Nanobody designs against the single-strand DNA-binding protein of Rhodothermus profundi

The target was the Rhodothermus profundi member of a protein family that coats and protects exposed single-stranded DNA.

Target sequence: MGQEHLQRTVNQVILLGRLAVLPERMSEEKGLPVCRMQLVTEEWTHDAAGALTTRTEHHVLQAEGALADFCLQRLVPGQQLYIEGVLRRNEQAAHGQPWPVVVHVQKLLVASWKTDIEAEDREPQ

The site comprised a strand surface (Ile14, Leu16, Tyr82, Glu84 and Lys107 to Val110), a neighbouring helix (Leu67, Phe70, Arg74) and a loop running from Ala111 to Ile117. The binder was a 126-residue nanobody, numbered sequentially rather than by an antibody scheme.

Starting binder: QVQLQESGGGLVQAGGSLRLSCAASGGTSNIFQMAWFRQAPGKAREFAAGIIVPIGVTDYEDSVKGRFTISRDNAKNTMYLQMNSLKPEDTAVYYCAAFLYSPDGVGDLGYFDYYWGKGTQVTVSS

Computed backbone of the complex, before any changes:
């Protein structure tokens, strides 16, 4: 028992995309804040006639606890986000929601680049 | 704490090439992004090229796209900027920058976000 390893399974999602709308506060679960987000990704693809076109995919993300509070307070539409997470069954599906699986967010980082100096100079350490 | 050291700057004729290096040390496991910014005389410091370290995705300012290539050697914690077809308007001090993420994977790091190198001068003569 003590020398057994976990079975080899992987449940991992990595996304880089843009926040589509303001994060939405959801009902608390087990006393923790919960927020829902929609992330948009795009890729080039070809239609049936072979012409180059764009596929847009919307991903439903869910965050809990301190991460949910951060998202609700700080994120705005259009921000580019790097997401690591796992696929989870949407526990809200029984309430008529159309997404049976969501990305449960484990790591969220703002990936936008600054194009101008917006902050005061940082002292070297 | 992360420390950044640039090298590879110098004087080059228009149409020439240079390769800049930025070696990162101290606390490098939390680096999420690395980038090159540049500051021409009398102008604000501006983004030139960047890389998102965990996935290797790159982005470029329009004026350098197609001429500059950013890359990173993860084993050496060193970032490079290959600059080809240099123009006099590329003359600037080039700064290496690193953006760190929180160990908790949470953070709005939208201000005071970058650790900066001291810069390296690139001068392109006409």
């Amino acid at each position: 028992m003590g020398q057994e390893h976990l079975q080899r399974t992987v449940n991992q999602v990595i996304l880089l995309g843009r926040l589509a709308v303001l994060p939405e506060r959801m009902s608390e679960e087990k006393g923790l804040p919960v927020c829902r987000m929609q992330l948009v990704t795009e890729e080039w693809t070809h239609d049936a006639a072979g012409a180059l076109t764009t596929r847009t995919e919307h991903h439903v993300l869910q965050a809990e606890g301190a991460l949910a509070d951060f998202c609700l307070q700080r994120l705005v539409p259009g921000q580019q986000l790097y997401i690591e997470g796992v696929l989870r069954r949407n526990e809200q599906a029984a309430h008529g929601q159309p997404w049976p699986v969501v990305v449960h967010v484990q790591k969220l980082l703002v990936a936008s680049w600054k194009t101008d100096i917006e902050a005061e100079d940082r002292e070297p350490q | 704490q992360v420390q950044l050291q640039e090298s590879g700057g110098g004087l080059v004729q228009a149409g020439g090439s240079l390769r800049l290096s930025c070696a990162a040390s101290g606390g490098t496991s939390n680096i999420f992004q690395m980038a090159w910014f540049r500051q021409a005389p009398g102008k604000a410091r501006e983004f030139a090229a960047g890389i998102i370290v965990p996935i290797g995705v790159t982005d470029y300012e329009d004026s350098v796209k197609g001429r500059f290539t950013i890359s990173r050697d993860n084993a050496k914690n060193t970032m490079y900027l290959q600059m080809n077809s240099l123009k006099p308007e590329d003359t600037a001090v080039y700064y290496c920058a690193a953006f760190l993420y929180s160990p908790d994977g949470v953070g709005d790091l939208g201000y005071f976000d970058y650790y900066w190198g001291k810069g390296t001068q690139v001068t392109v003569s006409s």

At the outset, the binder's CDR1, CDR2 and framework gathered around target Trp113, with CDR2 also covering target Leu16 and Tyr82. CDR3 lay along the strand at target Lys107 to Leu109 and reached the helix. All structures and binding outcomes here were computed, and none was measured. Each design added binder mutations to the reference, meaning the best design up to that point, and was compared with it.

1. Predicted affinity following Tyr101 to Asn, Tyr111 to Phe and Phe112 to Ile, all in CDR3, turned out about unchanged. Asn101 kept target Leu109 but no longer reached target Lys107, and the other two positions remained peripheral. The pose shifted: binder Gly105 lost its backbone hydrogen bond and Val106 left the helix, while binder Leu109 found target Leu67. The starting design remained the reference.

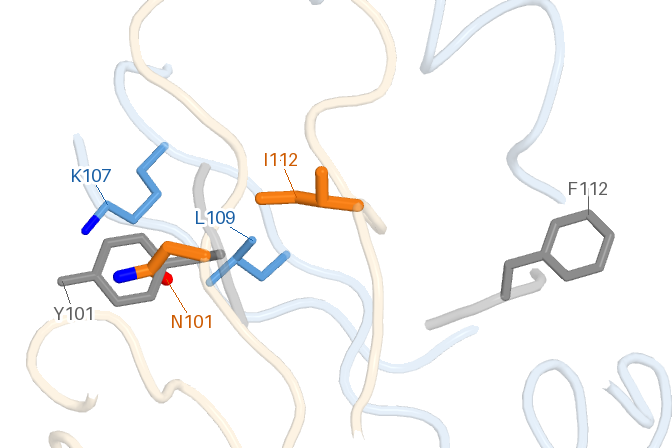
Phe112 to Ile and Tyr101 to Asn, old binder overlaid on the new pose, near target Lys107 and Leu109 (old side chains gray, new ones orange, target residues blue). Throughout, dashed lines are the polar contacts of just the one model drawn; a bond that most other predictions lack is treated as absent in the text.

2. The binder was changed by Phe32 to Ser in CDR1, with Ile51 to Leu and Val57 to Ala in CDR2. The model showed no net effect on binding. Ser32 still touched target Leu109, and both CDR2 substitutes only grazed target Trp113. Binder Ile55 lost target Leu16 while binder Leu109 gained target Ile117, possibly an even exchange. The mutations were not kept.

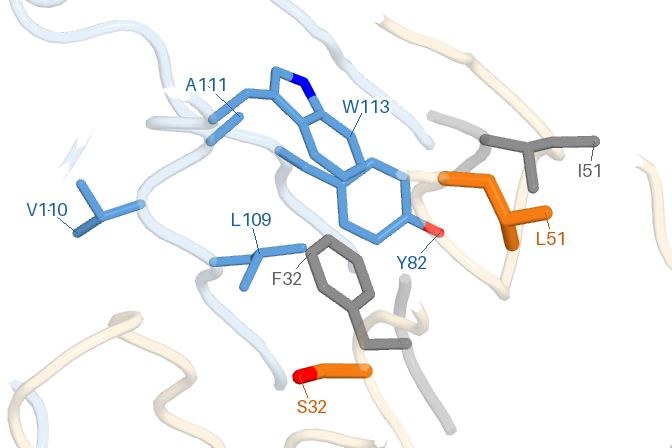
Phe32 to Ser and Ile51 to Leu, with target Tyr82, Leu109 and Trp113.

3. Following Gly105 to Tyr in CDR3, the target was predicted to be bound about as well as by the reference. The glycine had made a backbone hydrogen bond with target Leu108. In a shifted pose, the tyrosine lay against target Lys107 instead, which may have offset the missing bond. The reference stood.

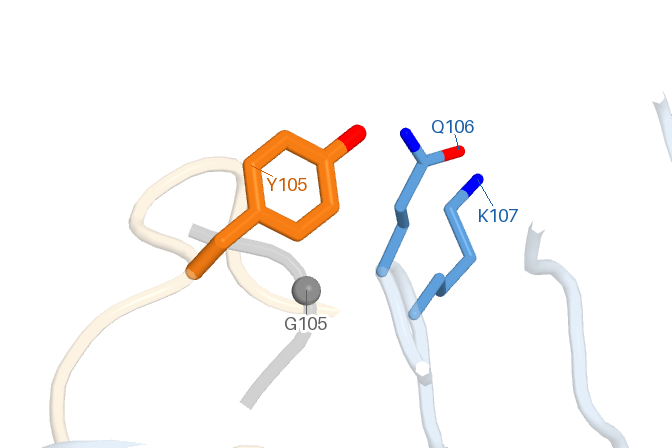
Gly105 to Tyr, beside target Gln106 and Lys107.

4. Carrying Tyr114 to Asp in CDR3, the binder was expected to bind much like the reference. The tyrosine had only brushed target Trp113 and Arg122, and the aspartate made no lasting contact. Although the pose moved, there was apparently little to lose here. The mutation was dropped.

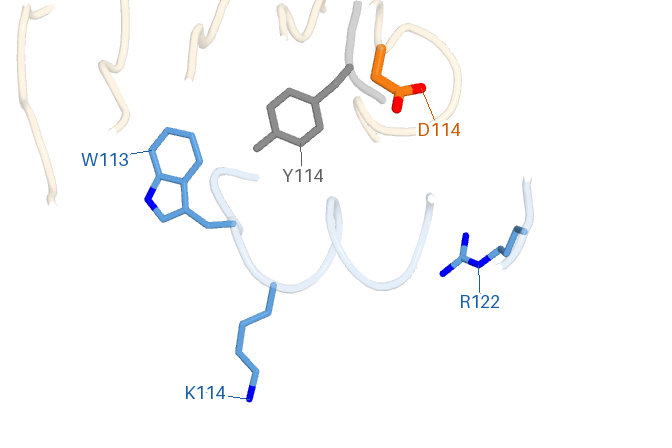
Tyr114 to Asp, with target Trp113, Lys114 and Arg122.

5. Computed affinity following Phe32 to Val and, in CDR2, Gly50 to Trp turned out lower. No reliable pose emerged. Phe32 had rested on target Leu109, and Gly50 had sat at the edge of target Trp113. Since design 2 had tolerated a small residue at 32, crowding by the bulky Trp50 was the likelier cause, though it was not tested alone. Neither was kept.

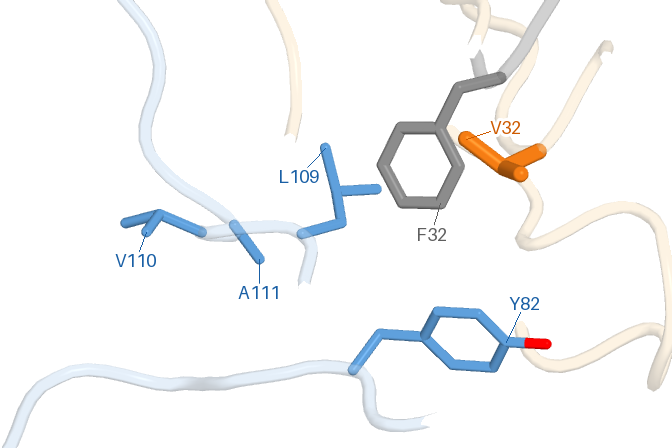
Phe32 to Val, with target Tyr82, Leu109, Val110 and Ala111.

6. CDR3 was changed by Tyr101 to Trp, Asp108 to Ile and Leu109 to Ile. What followed was a predicted gain in binding. Trp101 covered target Lys107 and Leu109 as the tyrosine had. Ile108 gave up the aspartate's salt bridge to target Arg74 but stayed on target Phe70. In the shifted pose, Ile109 met target Val110 and Ala111, where the leucine had held no stable contact. Nonpolar packing plausibly outweighed an exposed ion pair, though no single mutation could be credited. This design became the reference.

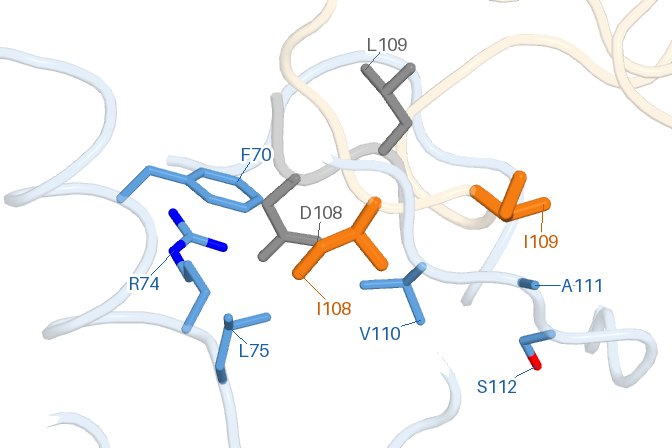
Asp108 to Ile and Leu109 to Ile, with target Phe70, Arg74, Val110 and Ala111.

7. Following Asp113 to Leu in CDR3, the target was predicted to be bound far more weakly than by the reference. The complex could not be modelled with confidence. The aspartate had made no persistent target contact, so the contacts did not explain the loss; it may have supported the shape of CDR3. Asp113 was retained.

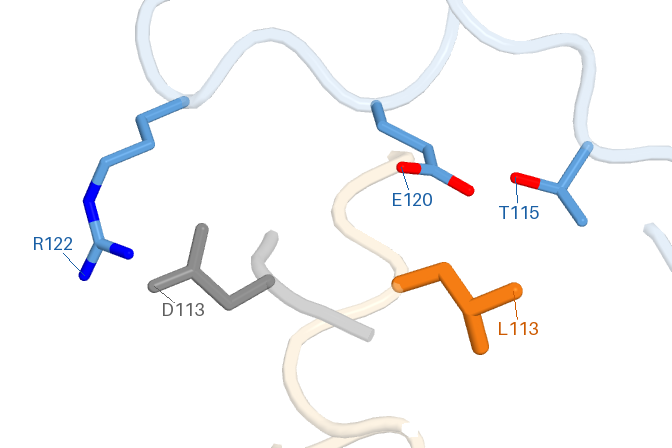
Asp113 to Leu, overlaid on the earlier pose, with target Thr115, Glu120 and Arg122.

8. Carrying Gly50 to Leu, Val57 to Ala and Gly105 to Ala, the binder was computed to be far weaker than the reference. Its placement was uncertain. In the reference, Val57 touched target Leu16, Gly50 bordered target Trp113 and Gly105 had no settled contact. Ala57 and a larger residue at 105 had been tolerated in the starting background, so suspicion again fell on added bulk at 50. All were discarded.

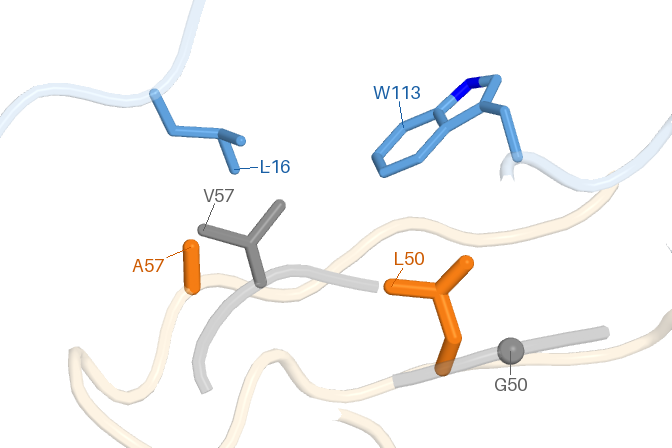
Gly50 to Leu and Val57 to Ala, with target Leu16 and Trp113.

9. Modelled affinity following Gly107 to Ser, Tyr111 to Phe and Tyr114 to Phe turned out lower. The pose shifted, and the once marginal positions 111 and 114 gained contacts, Phe111 with target Arg74 and Phe114 with target Ala119 and Glu120. Binder Ile109 also reached target Phe70. However, Ser107 lost the glycine's backbone hydrogen bond to target Val110, which perhaps mattered more. The reference stayed design 6.

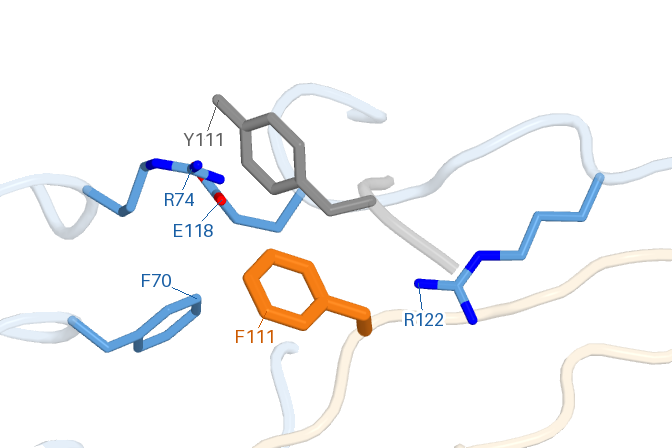
Tyr111 to Phe, old binder overlaid on the new pose, with target Phe70, Arg74, Glu118 and Arg122.

10. The binder was changed by Phe32 to Val, Ile108 to Glu and Asp113 to Gln. The predicted result was a large impairment, with no dependable pose. Phe32 had contacted target Tyr82 and Leu109, and Ile108 target Phe70, so nonpolar contact was at risk in both places. Yet the starting design had accommodated an acid at 108, and replacing Asp113 alone had already been costly. The cause remained unresolved, and none was kept.

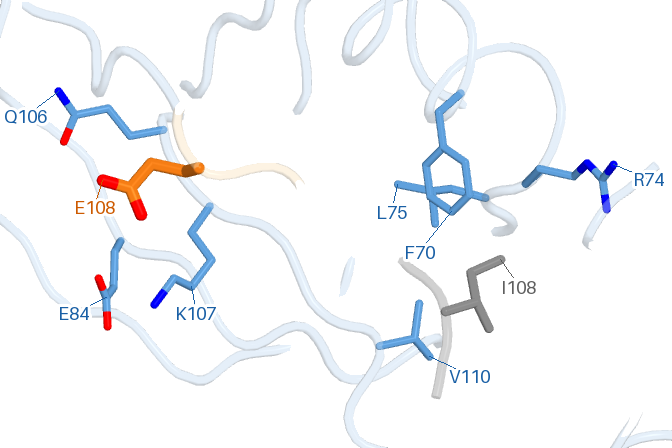
Ile108 to Glu, overlaid on the earlier pose, with target Phe70, Arg74 and Val110.

11. Following Gly110 to Arg and Phe112 to Asp in CDR3, the target was predicted to be bound better than by the reference. Neither original residue had engaged the target steadily, nor did Asp112, and Arg110 came close to the like charge of target Arg74. Binder Phe47, in the framework, gained contact with target Lys114. The contacts hardly accounted for the improvement, although replacing a possibly exposed phenylalanine with a polar residue may have suited the loop. This design became the reference.

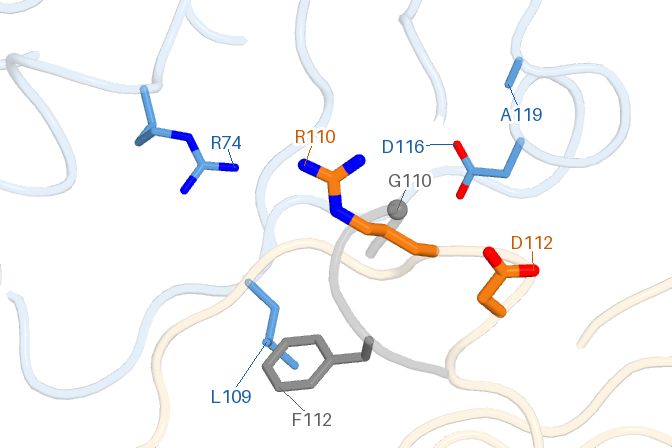
Gly110 to Arg and Phe112 to Asp, with target Arg74, Leu109, Asp116 and Ala119.

12. Carrying Phe32 to Tyr and Gln33 to Leu in CDR1, the binder was expected to be much weaker than the reference. Tyr32 kept target Tyr82 but lost target Leu109, which Leu33 picked up while staying on target Trp113. The pose moved, and binder Trp101 traded target Tyr82 for Leu108. Binder Ile108 lost its packing against target Val110, and Ile109 its backbone hydrogen bond to that residue. The CDR1 changes seemed to have dislodged CDR3, and were rejected.

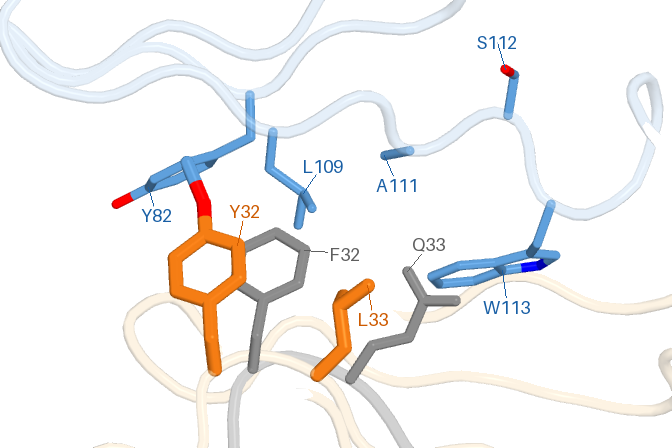
Phe32 to Tyr and Gln33 to Leu, with target Tyr82, Leu109 and Trp113.

13. Predicted affinity following Ile52 to Arg in CDR2 and Ile109 to Leu turned out far lower. No trustworthy pose was found. Ile52 had sat against target Leu16 and Trp113, a nonpolar setting that probably suited a charge poorly. Ile109 had bonded to the backbone of target Val110 and touched target Ala111, so restoring leucine may also have contributed. Both isoleucines stayed.

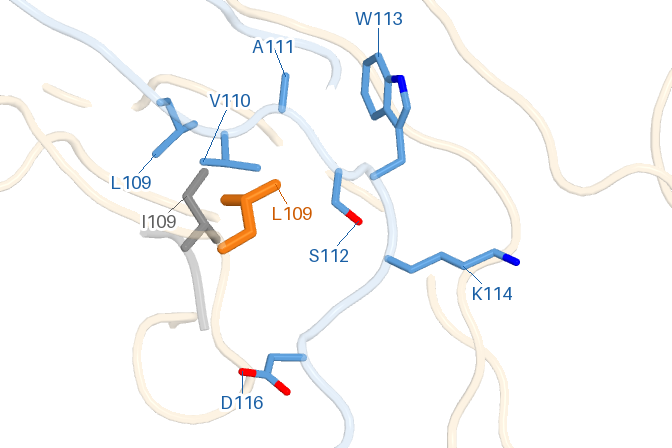
Ile109 to Leu, with target Val110, Ala111 and Trp113.

14. The binder was changed by Gly50 to Leu, Ile52 to Glu and Tyr111 to Lys. Computed binding fell sharply, and the pose was left undefined. The mutations put bulk beside target Trp113, placed the opposite charge to design 13 at the nonpolar position 52, and removed a ring that lay on target Asp116 and Ile117. Any of these could have been responsible, and none was carried forward.

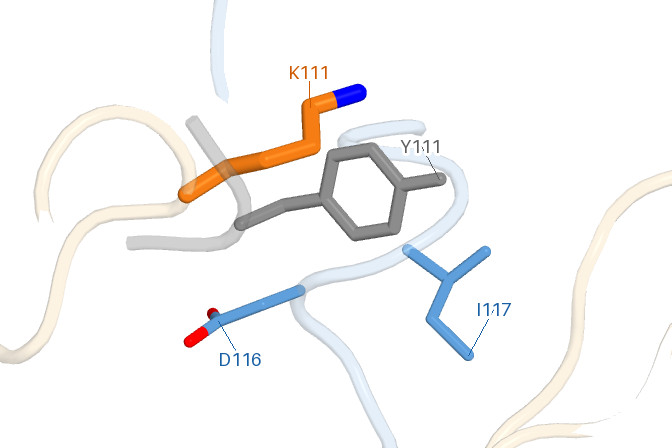
Tyr111 to Lys, overlaid on the earlier pose, with target Asp116 and Ile117.

15. Following Gly105 to Arg and Val106 to Ile, the target was predicted to be bound less well than by the reference. Ile106 held target Leu67 and Phe70 as the valine had. Arg105 merely skimmed target Leu109 and lacked the backbone hydrogen bond that Gly105 made to target Leu108 in this reference. Binder Ile109 lost target Val110 and Ala111, and Trp101 lost target Tyr82. A new hydrogen bond from binder Asp59 to target Trp113 apparently did not offset this loosening of CDR3. The pair was dropped.

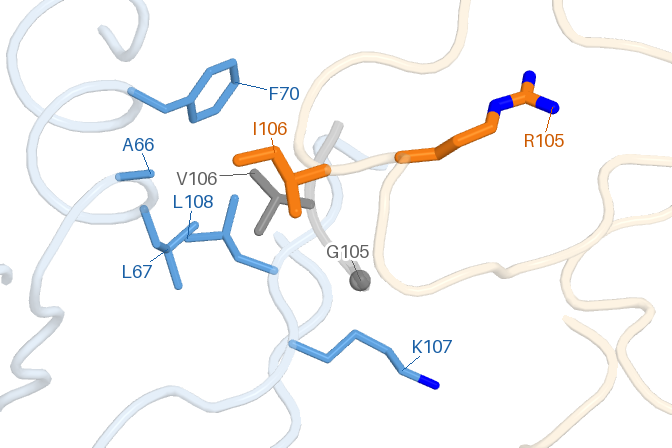
Val106 to Ile and Gly105 to Arg, with target Leu67, Phe70, Lys107 and Leu108.

16. Carrying Gly107 to Met, the binder was modelled as weaker than the reference. The methionine preserved the backbone hydrogen bonds to target Leu108 and Val110 and added contact with target Leu109, while binder Phe47 lost target Lys114. The local contacts did not explain the decline. Together with design 9, it suggested that this stretch preferred glycine's flexibility or small size. Gly107 was retained.

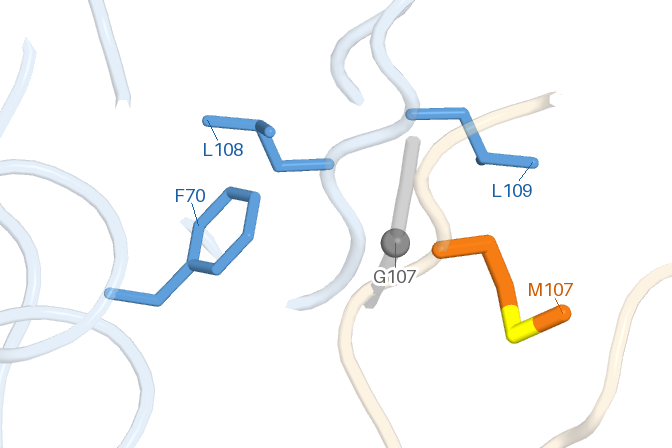
Gly107 to Met, with target Phe70, Leu108 and Leu109.

17. Predicted affinity following Ser102 to Pro in CDR3 turned out higher. The serine had made no consistent contact, whereas the proline settled against target Leu109, and binder Pro54 gained target Tyr82. The ring probably added nonpolar surface over the leucine and may also have stiffened the loop. This design became the reference.

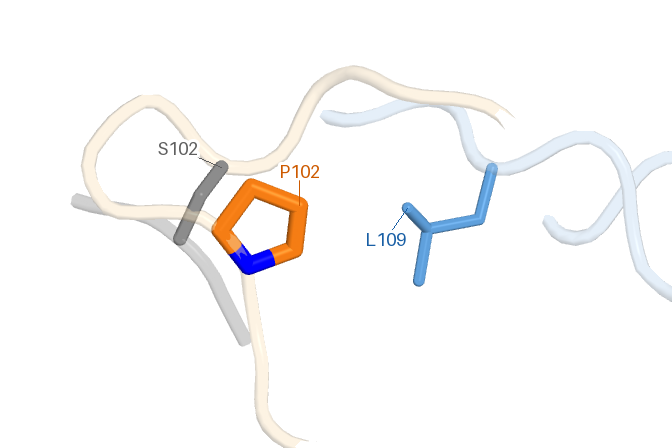
Ser102 to Pro, beside target Leu109.

Design 17 was the best overall, with a confidently modelled interface and predicted binding far better than at the start. It carried Tyr101 to Trp, Ser102 to Pro, Asp108 to Ile, Leu109 to Ile, Gly110 to Arg and Phe112 to Asp, all in CDR3.

Final binder: QVQLQESGGGLVQAGGSLRLSCAASGGTSNIFQMAWFRQAPGKAREFAAGIIVPIGVTDYEDSVKGRFTISRDNAKNTMYLQMNSLKPEDTAVYYCAAFLWPPDGVGIIRYDDYYWGKGTQVTVSS

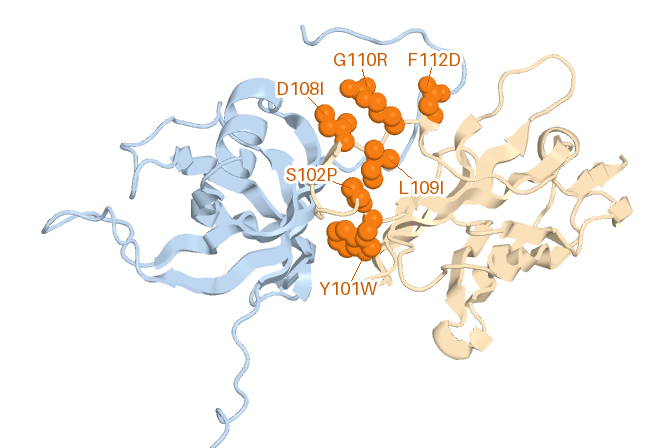
The whole final complex, target in pale blue and binder in pale orange, with side chains that differ from the start as orange spheres.

The predictions favored a binder that paired its backbone with the target's strand and surrounded it with nonpolar side chains. Binder Gly105, Gly107 and Ile109 supplied the backbone hydrogen bonds to target Leu108 and Val110. Binder Phe32, Phe99, Trp101 and Pro102 clustered on target Leu109, while the aliphatic Val106 and Ile108 covered the helix around target Phe70. The salt bridge to target Arg74 was dispensable.

Elsewhere, the favored arrangement set binder Ile52, Pro54 and Ile55 on the nonpolar patch around target Leu16 and Tyr82, with Phe47, Ile52 and Asp59 against target Trp113. Binder Gln33 hydrogen-bonded to the backbone of target Ser112, and the aromatic Phe37, Tyr111 and Tyr114 met the loop around target Thr115 and Ile117.

The clearest changes to avoid, on these predictions, were leucine in place of binder Asp113 and methionine in place of Gly107, each tested alone. Bulk at 50, either charge at 52, the Tyr32 and Leu33 pair, and the Arg105 and Ile106 pair were also disfavored, though that evidence came only from combined mutations.